Q: What is the target?

A: It is a protein from Bacillales that contains a group II intron maturase-specific domain.

Q: And the site?

A: It combines helices rich in arginine and lysine with a loop bearing histidines and nonpolar residues. A 91-residue minibinder meets it through helices 1 and 3.

Q: Here are the starting sequences.

Target: MGKFKKRIKEVTKRNQTVNLEEFVKHRLNPIIRGWGRYFGIGFSKKLFQNLDSWIRRRLRMIQLRSWRIIRKLHRELRKRNWEGELPLLVMTRWKNSKTQHVHFAIPNERFREIKLVFLLDIYDELHPQRR

Binder: SEDEREIAVLATNAREHFADIREVGDQHPDDEGMQRVSARKQNELRAAFRTGNLRIIRRASDAMQGFMVELYAYVERKEDREEEEARGRGQ

The two are predicted to dock like this:
């Protein structure tokens, strides 16, 4: 448990503000799959649900911090009467964002769209319901 | 209008933040302080939307975004402490 959380924290710290979809697919998912399959039979469904929630919260926090920095920059430029185009670095990360007003919330469905592996799904694979 | 469209986007973001707050609250039902502060922040954002004023709504949305970062950081520290205490008792 503790080693898994430490590994996730280490990987997510290093990759702050990078393309989230690429990070999830190539860095995060292999760790989640490996740990989930190794421990999935011995641990409770609730524990896996709580870990999934924690992973999503960690990713949300990192993205919101990055967006908060960009919003602070926009406010300072407007305070100085900047009339040029404002930076939209976040737009390139969320593919197909069509406005300068970027999405600041990341619903669970969004995480499934970028193929984040949920430990709950691994648990359900290892404990199929009979009815 | 363009303003109405932006308000709709901000409202969608707010509803997702409210869902995230509910999830955290469900996982930590005994933390009355966290629940009270979260409720206050939600009510402040709701009040902003009731004005219909885009500038007020943007300001409240930015404040909610900052609060969500602080909430997630608080919860992570709380859960780390709880895990360490449980390991100390379990050994």
């Amino acid at each position: 448990m503790g080693k898994f959380k430490k590994r996730i924290k280490e990987v997510t710290k290093r990759n702050q503000t990078v393309n989230l979809e690429e990070f999830v697919k190539h860095r995060l998912n292999p760790i989640i799959r490996g740990w989930g399959r190794y421990f999935g039979i011995g641990f409770s469904k609730k524990l896996f649900q709580n870990l999934d929630s924690w992973i999503r919260r960690r990713l949300r926090m990192i993205q919101l911090r990055s967006w908060r920095i960009i919003r602070k920059l926009h406010r300072e430029l407007r305070k100085r009467n900047w009339e040029g185009e404002l930076p939209l670095l976040v737009m390139t990360r969320w593919k197909n964002s069509k406005t300068q007003h970027v999405h600041f919330a990341i619903p669970n469905e969004r995480f499934r769209e970028i193929k984040l592996v949920f430990l709950l799904d691994i648990y359900d694979e290892l404990h199929p319901q009979r009815r | 209008s363009e303003d109405e469209r932006e308000i709709a986007v901000l409202a969608t973001n707010a509803r997702e933040h409210f869902a995230d707050i509910r999830e955290v609250g469900d996982q930590h039902p005994d933390d009355e302080g966290m629940q009270r502060v979260s409720a206050r922040k939600q009510n402040e954002l709701r009040a902003a939307f009731r004005t219909g004023n885009l500038r007020i709504i943007r300001r409240a949305s930015d404040a909610m975004q900052g609060f969500m970062v602080e909430l997630y950081a608080y919860v992570e520290r709380k859960e780390d402490r709880e895990e360490e205490e449980a390991r100390g008792r379990g050994q």

How are mutations in the binder judged?

A: Each candidate is made from the current lead, the best design so far, and compared with it. All structures and outcomes are computed, not measured.

Q: What happens with threonine in place of Arg5 and glutamine in place of Glu6?

A: Predicted binding is about the same, so the start remains the current lead. On helix 1, position 5 has no steady contact either way. Gln6 still rests against target His101 but loses glutamate's hydrogen bond to it. Elsewhere, binder Asn13 gains a hydrogen bond to target His103, and binder Asp62 loses a salt bridge to target Arg75.

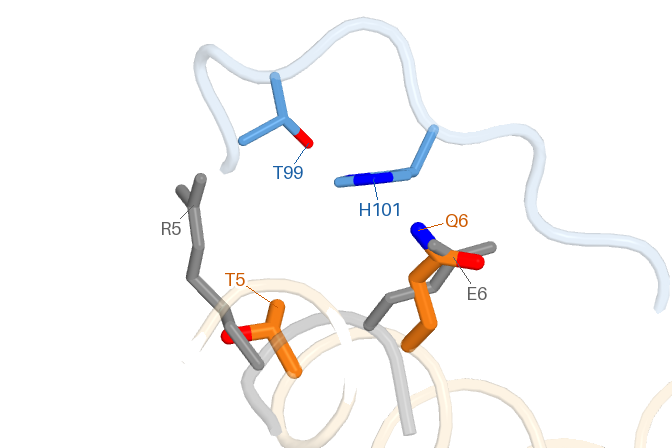
Glutamine in place of Glu6 and threonine in place of Arg5, with old side chains gray, new ones orange, and target Thr99 and His101 blue. Dashes in these pictures mark polar contacts in a single prediction; a bond that most other predictions lack is treated as absent in the text.

Q: And leucine in place of Asn13?

A: The calculation has no clear preference, and the mutation is dropped. Asn13 only grazes the target loop, whereas leucine makes nonpolar contact with target Trp67 and Ala105. Binder Glu16 gains a salt bridge to target Arg60, but binder Tyr72 leaves target Leu64, perhaps offsetting the gains.

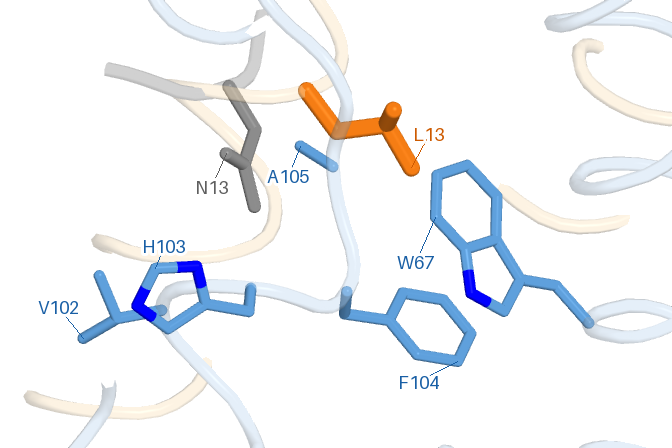
Leucine in place of Asn13, with target Trp67 and Val102 through Ala105.

Q: What about aspartate in place of Glu76?

A: Predicted binding hardly changes, and Glu76 stays. The shorter acid on helix 3 keeps the hydrogen bond to target Trp54 and the salt bridge to target Arg58, but no longer reaches target Lys9.

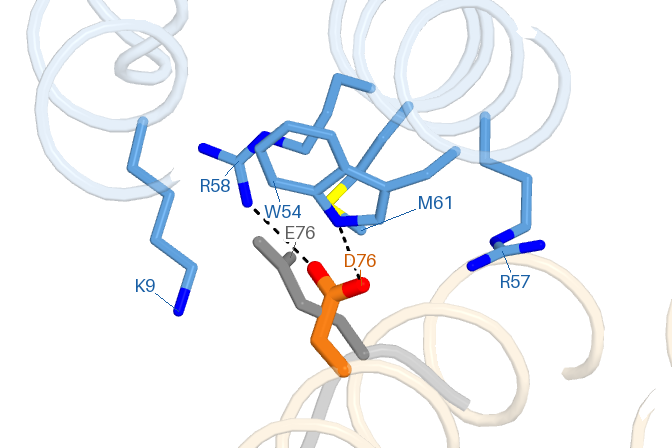
Aspartate in place of Glu76, with target Lys9, Trp54 and Arg58.

Q: Isoleucine in place of Gln65, with proline in place of Glu76?

A: The calculation strongly disfavors this candidate and cannot place it reliably. Gln65 lay against target Leu64 and Phe104. Proline removes the acid facing target Lys9 and Arg58 and may distort helix 3, though the two mutations' effects cannot be separated.

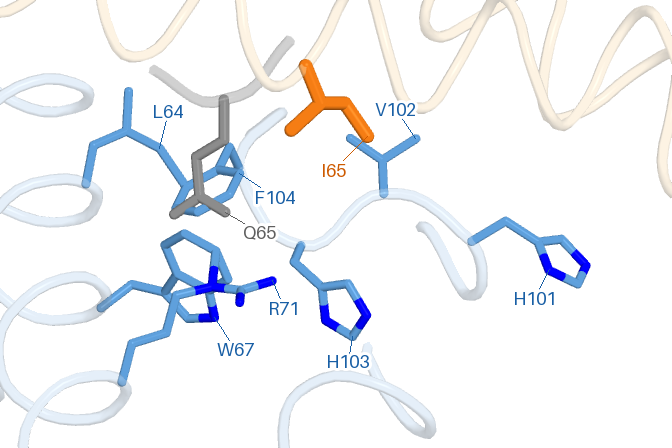
Isoleucine in place of Gln65, with target Leu64, Trp67 and Phe104.

Q: Histidine in place of Glu16, with tyrosine in place of Glu70?

A: This is expected to be a stronger binder and becomes the current lead. His16 lies against target Ala105 and Pro107, as glutamate did, and a ring may suit that nonpolar patch better than a charge. Position 70 has no steady contact before or after. The contacts do not settle which mutation helps.

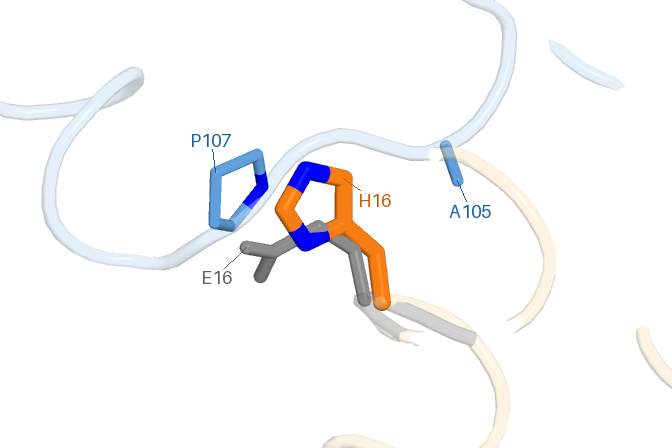
Histidine in place of Glu16, with target Ala105 and Pro107.

Q: How does leucine in place of Gln65 fare?

A: Predicted binding stays level, so it is not kept. Leucine retains contact with target Phe104 and trades target Leu64 for Arg71, while binder Asp80 loses a salt bridge to target Lys5. A more hydrophobic side chain here brings no evident advantage.

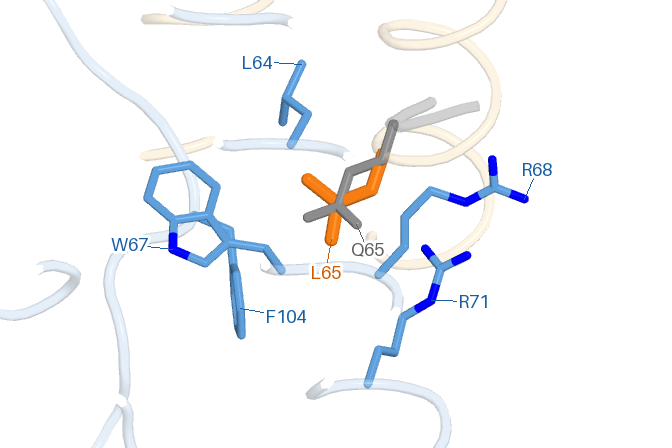
Leucine in place of Gln65, with target Leu64, Arg71 and Phe104.

Q: And isoleucine in place of Val69?

A: It is predicted to stabilize the complex and is carried forward. Both side chains reach from helix 3 to target Leu64 and Arg65. With the partners unchanged, isoleucine's extra carbon may simply fill the space against them better.

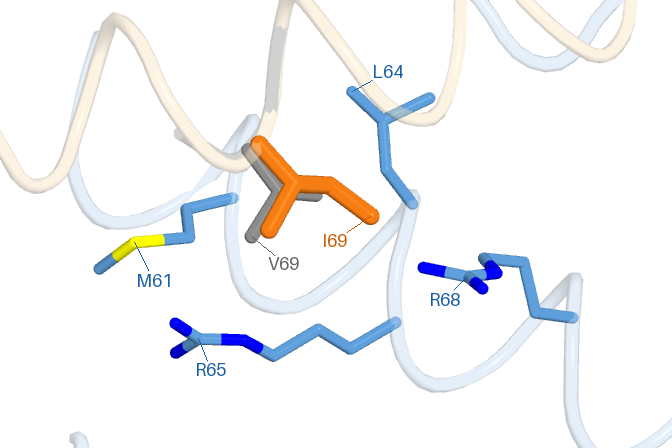
Isoleucine in place of Val69, with target Met61, Leu64, Arg65 and Arg68.

Q: What of valine in place of Ile69, plus aspartate in place of Glu76?

A: Predicted binding is much weaker. Valine keeps target Leu64 but loses Arg65, while aspartate holds its polar links but no longer nestles against target Lys9 and Trp54. Aspartate alone was neutral earlier, so the cost may come from undoing Ile69 or from shortening both side chains together.

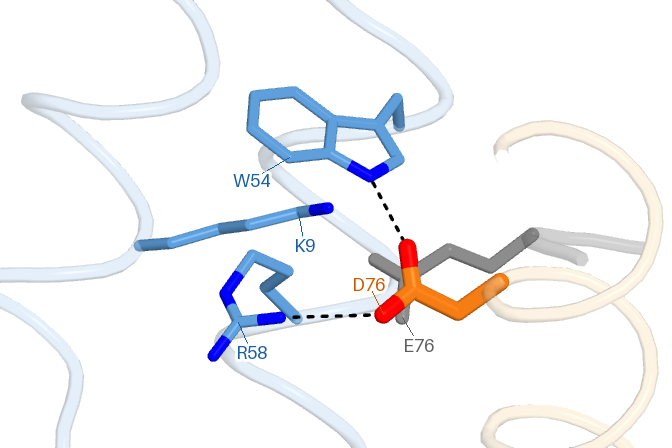
Aspartate in place of Glu76, with target Lys9, Trp54 and Arg58.

Q: Leucine in place of Glu23, with lysine in place of Glu83?

A: The pair is heavily disfavored by the calculation, and no dependable arrangement emerges. Glu23 had a hydrogen bond to target Ser53 and a salt bridge to target Arg56, and Glu83 paired with target Lys5. Removing two acids and adding a positive charge probably suits this basic surface poorly.

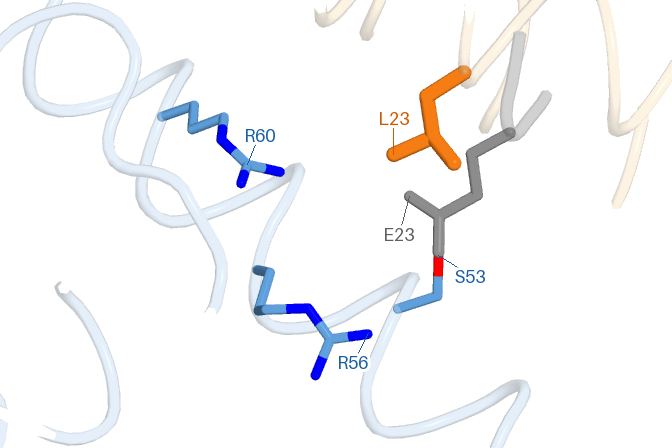
Leucine in place of Glu23, with target Ser53, Arg56 and Arg60.

Q: Asparagine in place of Glu6, with glutamine in place of Gly66?

A: This is expected to be a far weaker binder, and its position on the target is uncertain. Glu6 leaned on target His101, and Gly66 only brushed target Arg68. Glutamine might crowd a spot where glycine left room, but the old contacts offer no firm explanation.

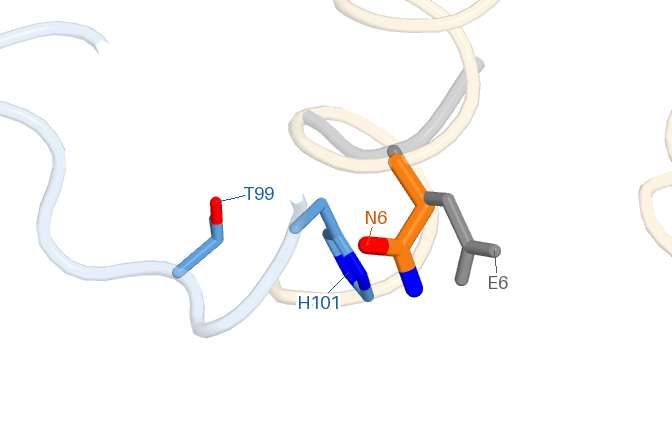
Asparagine in place of Glu6, overlaid on the earlier pose, with target Thr99 and His101.

Q: What about serine in place of Gln27 and leucine in place of Glu79?

A: Predicted binding is far weaker, with no trustworthy placement. Both original residues engaged target Arg57, Gln27 by a hydrogen bond from helix 1 and Glu79 by a salt bridge from helix 3. Serine may be too short to reach, and leucine cannot pair with a charge.

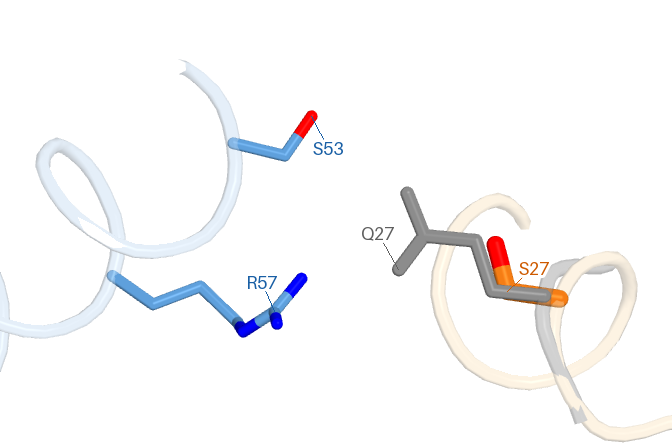
Serine in place of Gln27, overlaid on the earlier pose, with target Ser53 and Arg57.

Q: Alanine in place of Glu6, with tyrosine in place of His16?

A: This candidate is predicted to bind more tightly and becomes the current lead. Alanine gives up most contact with target His101, while tyrosine sets a larger ring against target Ala105 and Pro107. Binder Asp62 and Gln65 gain hydrogen bonds to target Arg68, though Gln65 leaves target Leu64. The ring and the new bonds may help, but neither mutation can be credited alone.

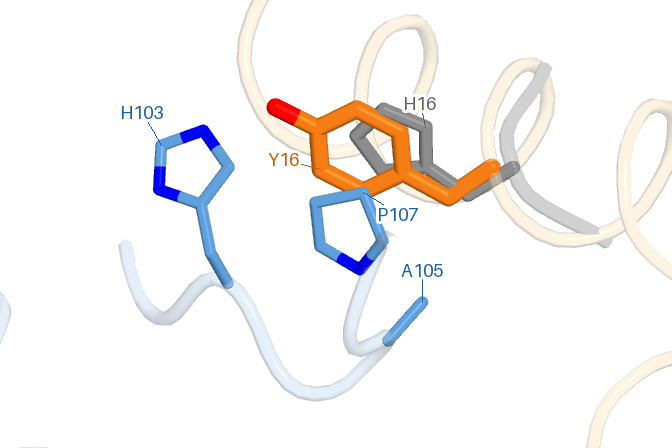
Tyrosine in place of His16, with target His103, Ala105 and Pro107.

Q: Phenylalanine in place of Tyr16, with leucine in place of Glu79?

A: These are predicted to destabilize the complex greatly, leaving its geometry unresolved. Phenylalanine keeps the ring and lacks only the hydroxyl, whereas leucine removes the salt bridge to target Arg57. Leucine here has now appeared in two strongly disfavored pairs, making it the likelier cause.

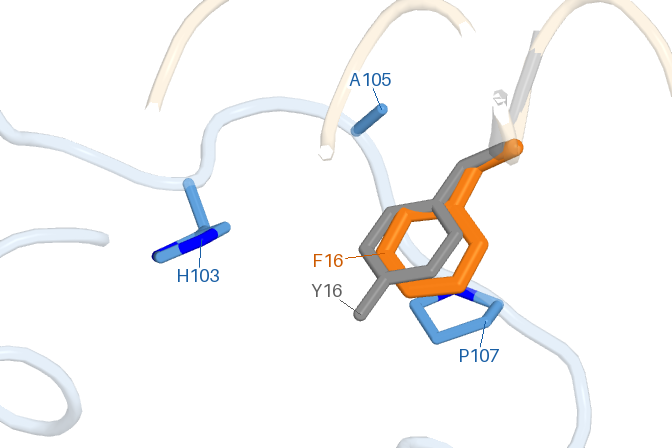
Phenylalanine in place of Tyr16, overlaid on the earlier pose, with target Ala105 and Pro107.

Q: And threonine in place of Leu10, with lysine in place of Glu79?

A: The calculation sharply disfavors them and gives no reliable fit. Leu10 supplied a nonpolar surface for target Phe104, which the smaller, more polar threonine may not match. Lysine puts a positive charge where an acid paired with target Arg57. Either could contribute.

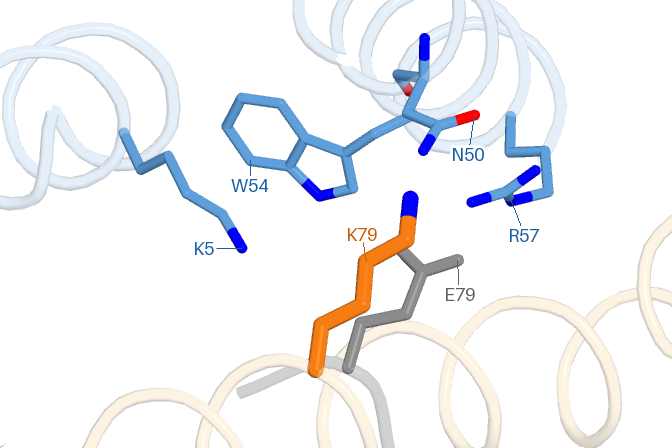
Lysine in place of Glu79, overlaid on the earlier pose, with target Trp54 and Arg57.

Q: Histidine in place of Asn13, with lysine in place of Glu83?

A: The candidate is predicted to bind much more weakly and cannot be positioned with confidence. In the current lead, Asn13 hydrogen-bonds to the backbone of target Val102, Phe104 and Ala105, a pattern a bulkier ring may not reproduce. Lysine also reverses the charge facing target Lys5.

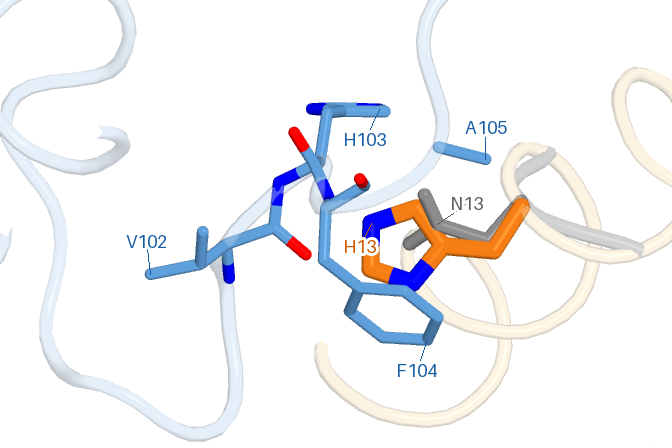
Histidine in place of Asn13, overlaid on the earlier pose, with target Val102 through Ala105.

Q: How about tyrosine in place of Leu10 and aspartate in place of Glu76?

A: Predicted binding is weaker. Tyrosine still meets target Phe104, but aspartate loses the close fit against target Lys9 and Trp54. Binder Asp62 and Gln65 also lose interactions with target Arg68, so the cost may be spread along helix 3.

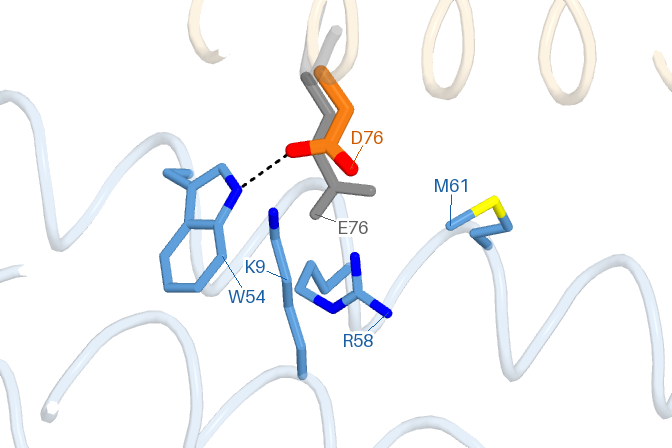
Aspartate in place of Glu76, with target Lys9, Trp54, Arg58 and Met61.

Q: What does phenylalanine in place of Glu83 do?

A: It is predicted to destabilize the complex substantially. The ring touches target Gly2 and Lys5 but cannot replace glutamate's salt bridge to that lysine. The binder shifts, losing distant contacts with target His103 and Arg68. This single mutation suggests that the acid helps hold the whole binder in register.

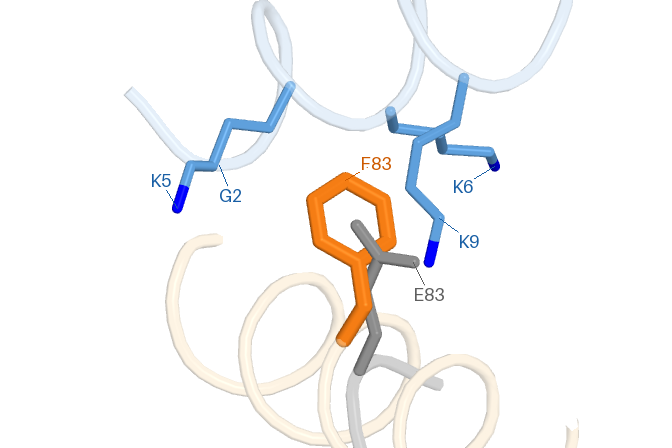
Phenylalanine in place of Glu83, with the old binder overlaid on the new pose beside target Gly2 and Lys5.

Q: Lysine in place of the binder's Arg58, with aspartate in place of Glu76?

A: This is expected to be a much weaker binder. Binder position 58 has no steady contact either way. Aspartate keeps the salt bridge to the target's Arg58 but loses target Lys9 and Trp54, and other binder contacts with target His103, Phe104 and Arg68 disappear. Since aspartate alone was tolerated in the start, its local losses do not fully explain so large a drop.

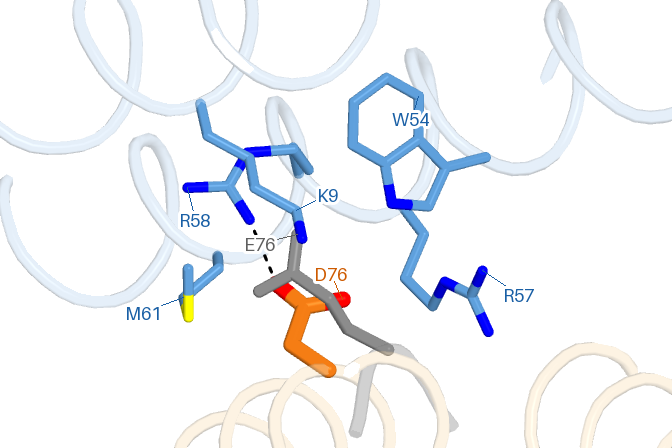
Aspartate in place of Glu76, with target Lys9, Trp54, Arg57 and Arg58.

Q: And valine in place of Gln65?

A: Predicted binding is essentially unchanged, so Gln65 stays. Valine loses the hydrogen bond to target Arg68 but adds nonpolar contact with target Leu64 and Trp67. Helix 1 gains a hydrogen bond to target Asn108 and sheds some contact with target His103 and Ala105. These changes may roughly cancel.

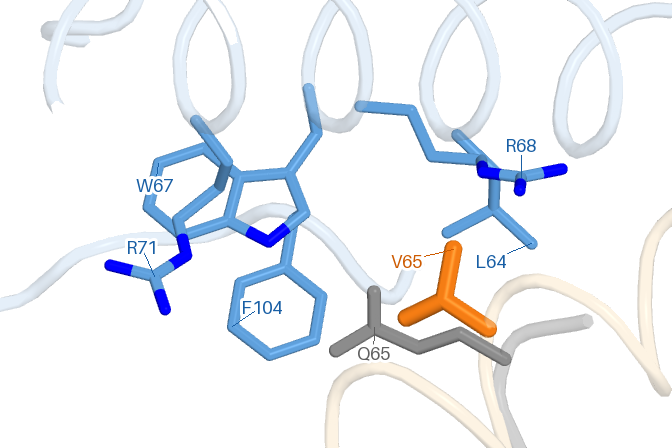
Valine in place of Gln65, with target Leu64, Trp67, Arg68 and Phe104.

Q: Which design comes out best overall?

A: It has alanine in place of Glu6, tyrosine in place of Glu16, isoleucine in place of Val69 and tyrosine in place of Glu70. Its predicted binding is far stronger than the start's, and its interface is modelled with confidence.

Final binder: SEDERAIAVLATNARYHFADIREVGDQHPDDEGMQRVSARKQNELRAAFRTGNLRIIRRASDAMQGFMIYLYAYVERKEDREEEEARGRGQ

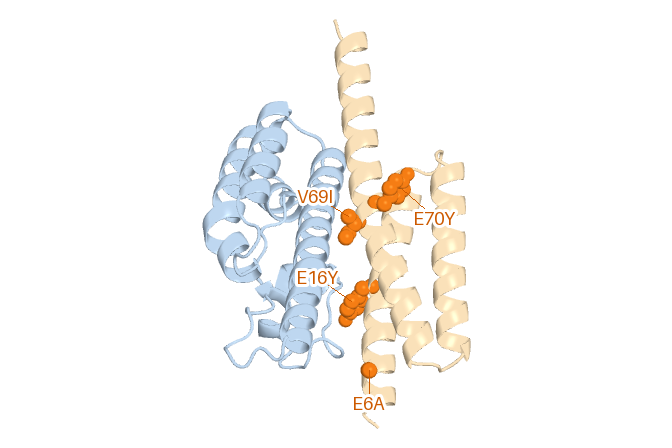
The whole final complex, with the target pale blue, the binder pale orange and side chains that differ from the start as orange spheres.

Q: What does this target want from a binder?

A: The predictions favor acids facing its basic residues. Binder Asp20, Glu23, Glu76, Glu79 and Glu83 pair with target Arg60, Arg56, Arg58, Arg57 and Lys5 respectively, and binder Asp62 and Asp80 add further salt bridges. The evidence is most direct for Glu83.

They also favor close nonpolar contact, with binder Ile69 against target Leu64 and Arg65, and binder Tyr72 against target Met61 and nearby arginines. At the target loop, the favored design puts its Leu10 against target Phe104, its small Asn13 amide along the backbone, and an aromatic ring at position 16 over target Ala105 and Pro107. Of the retained mutations, only Ile69 shows its benefit in isolation. Binder position 65 accepts glutamine, leucine or valine.

The predictions argue against nonpolar or positive residues at binder positions 79 and 83, and, less directly, against removing Glu23, enlarging Gly66 or putting proline in helix 3. At binder position 76, aspartate is neutral alone but disfavored in every pairing, so they favor glutamate's longer reach.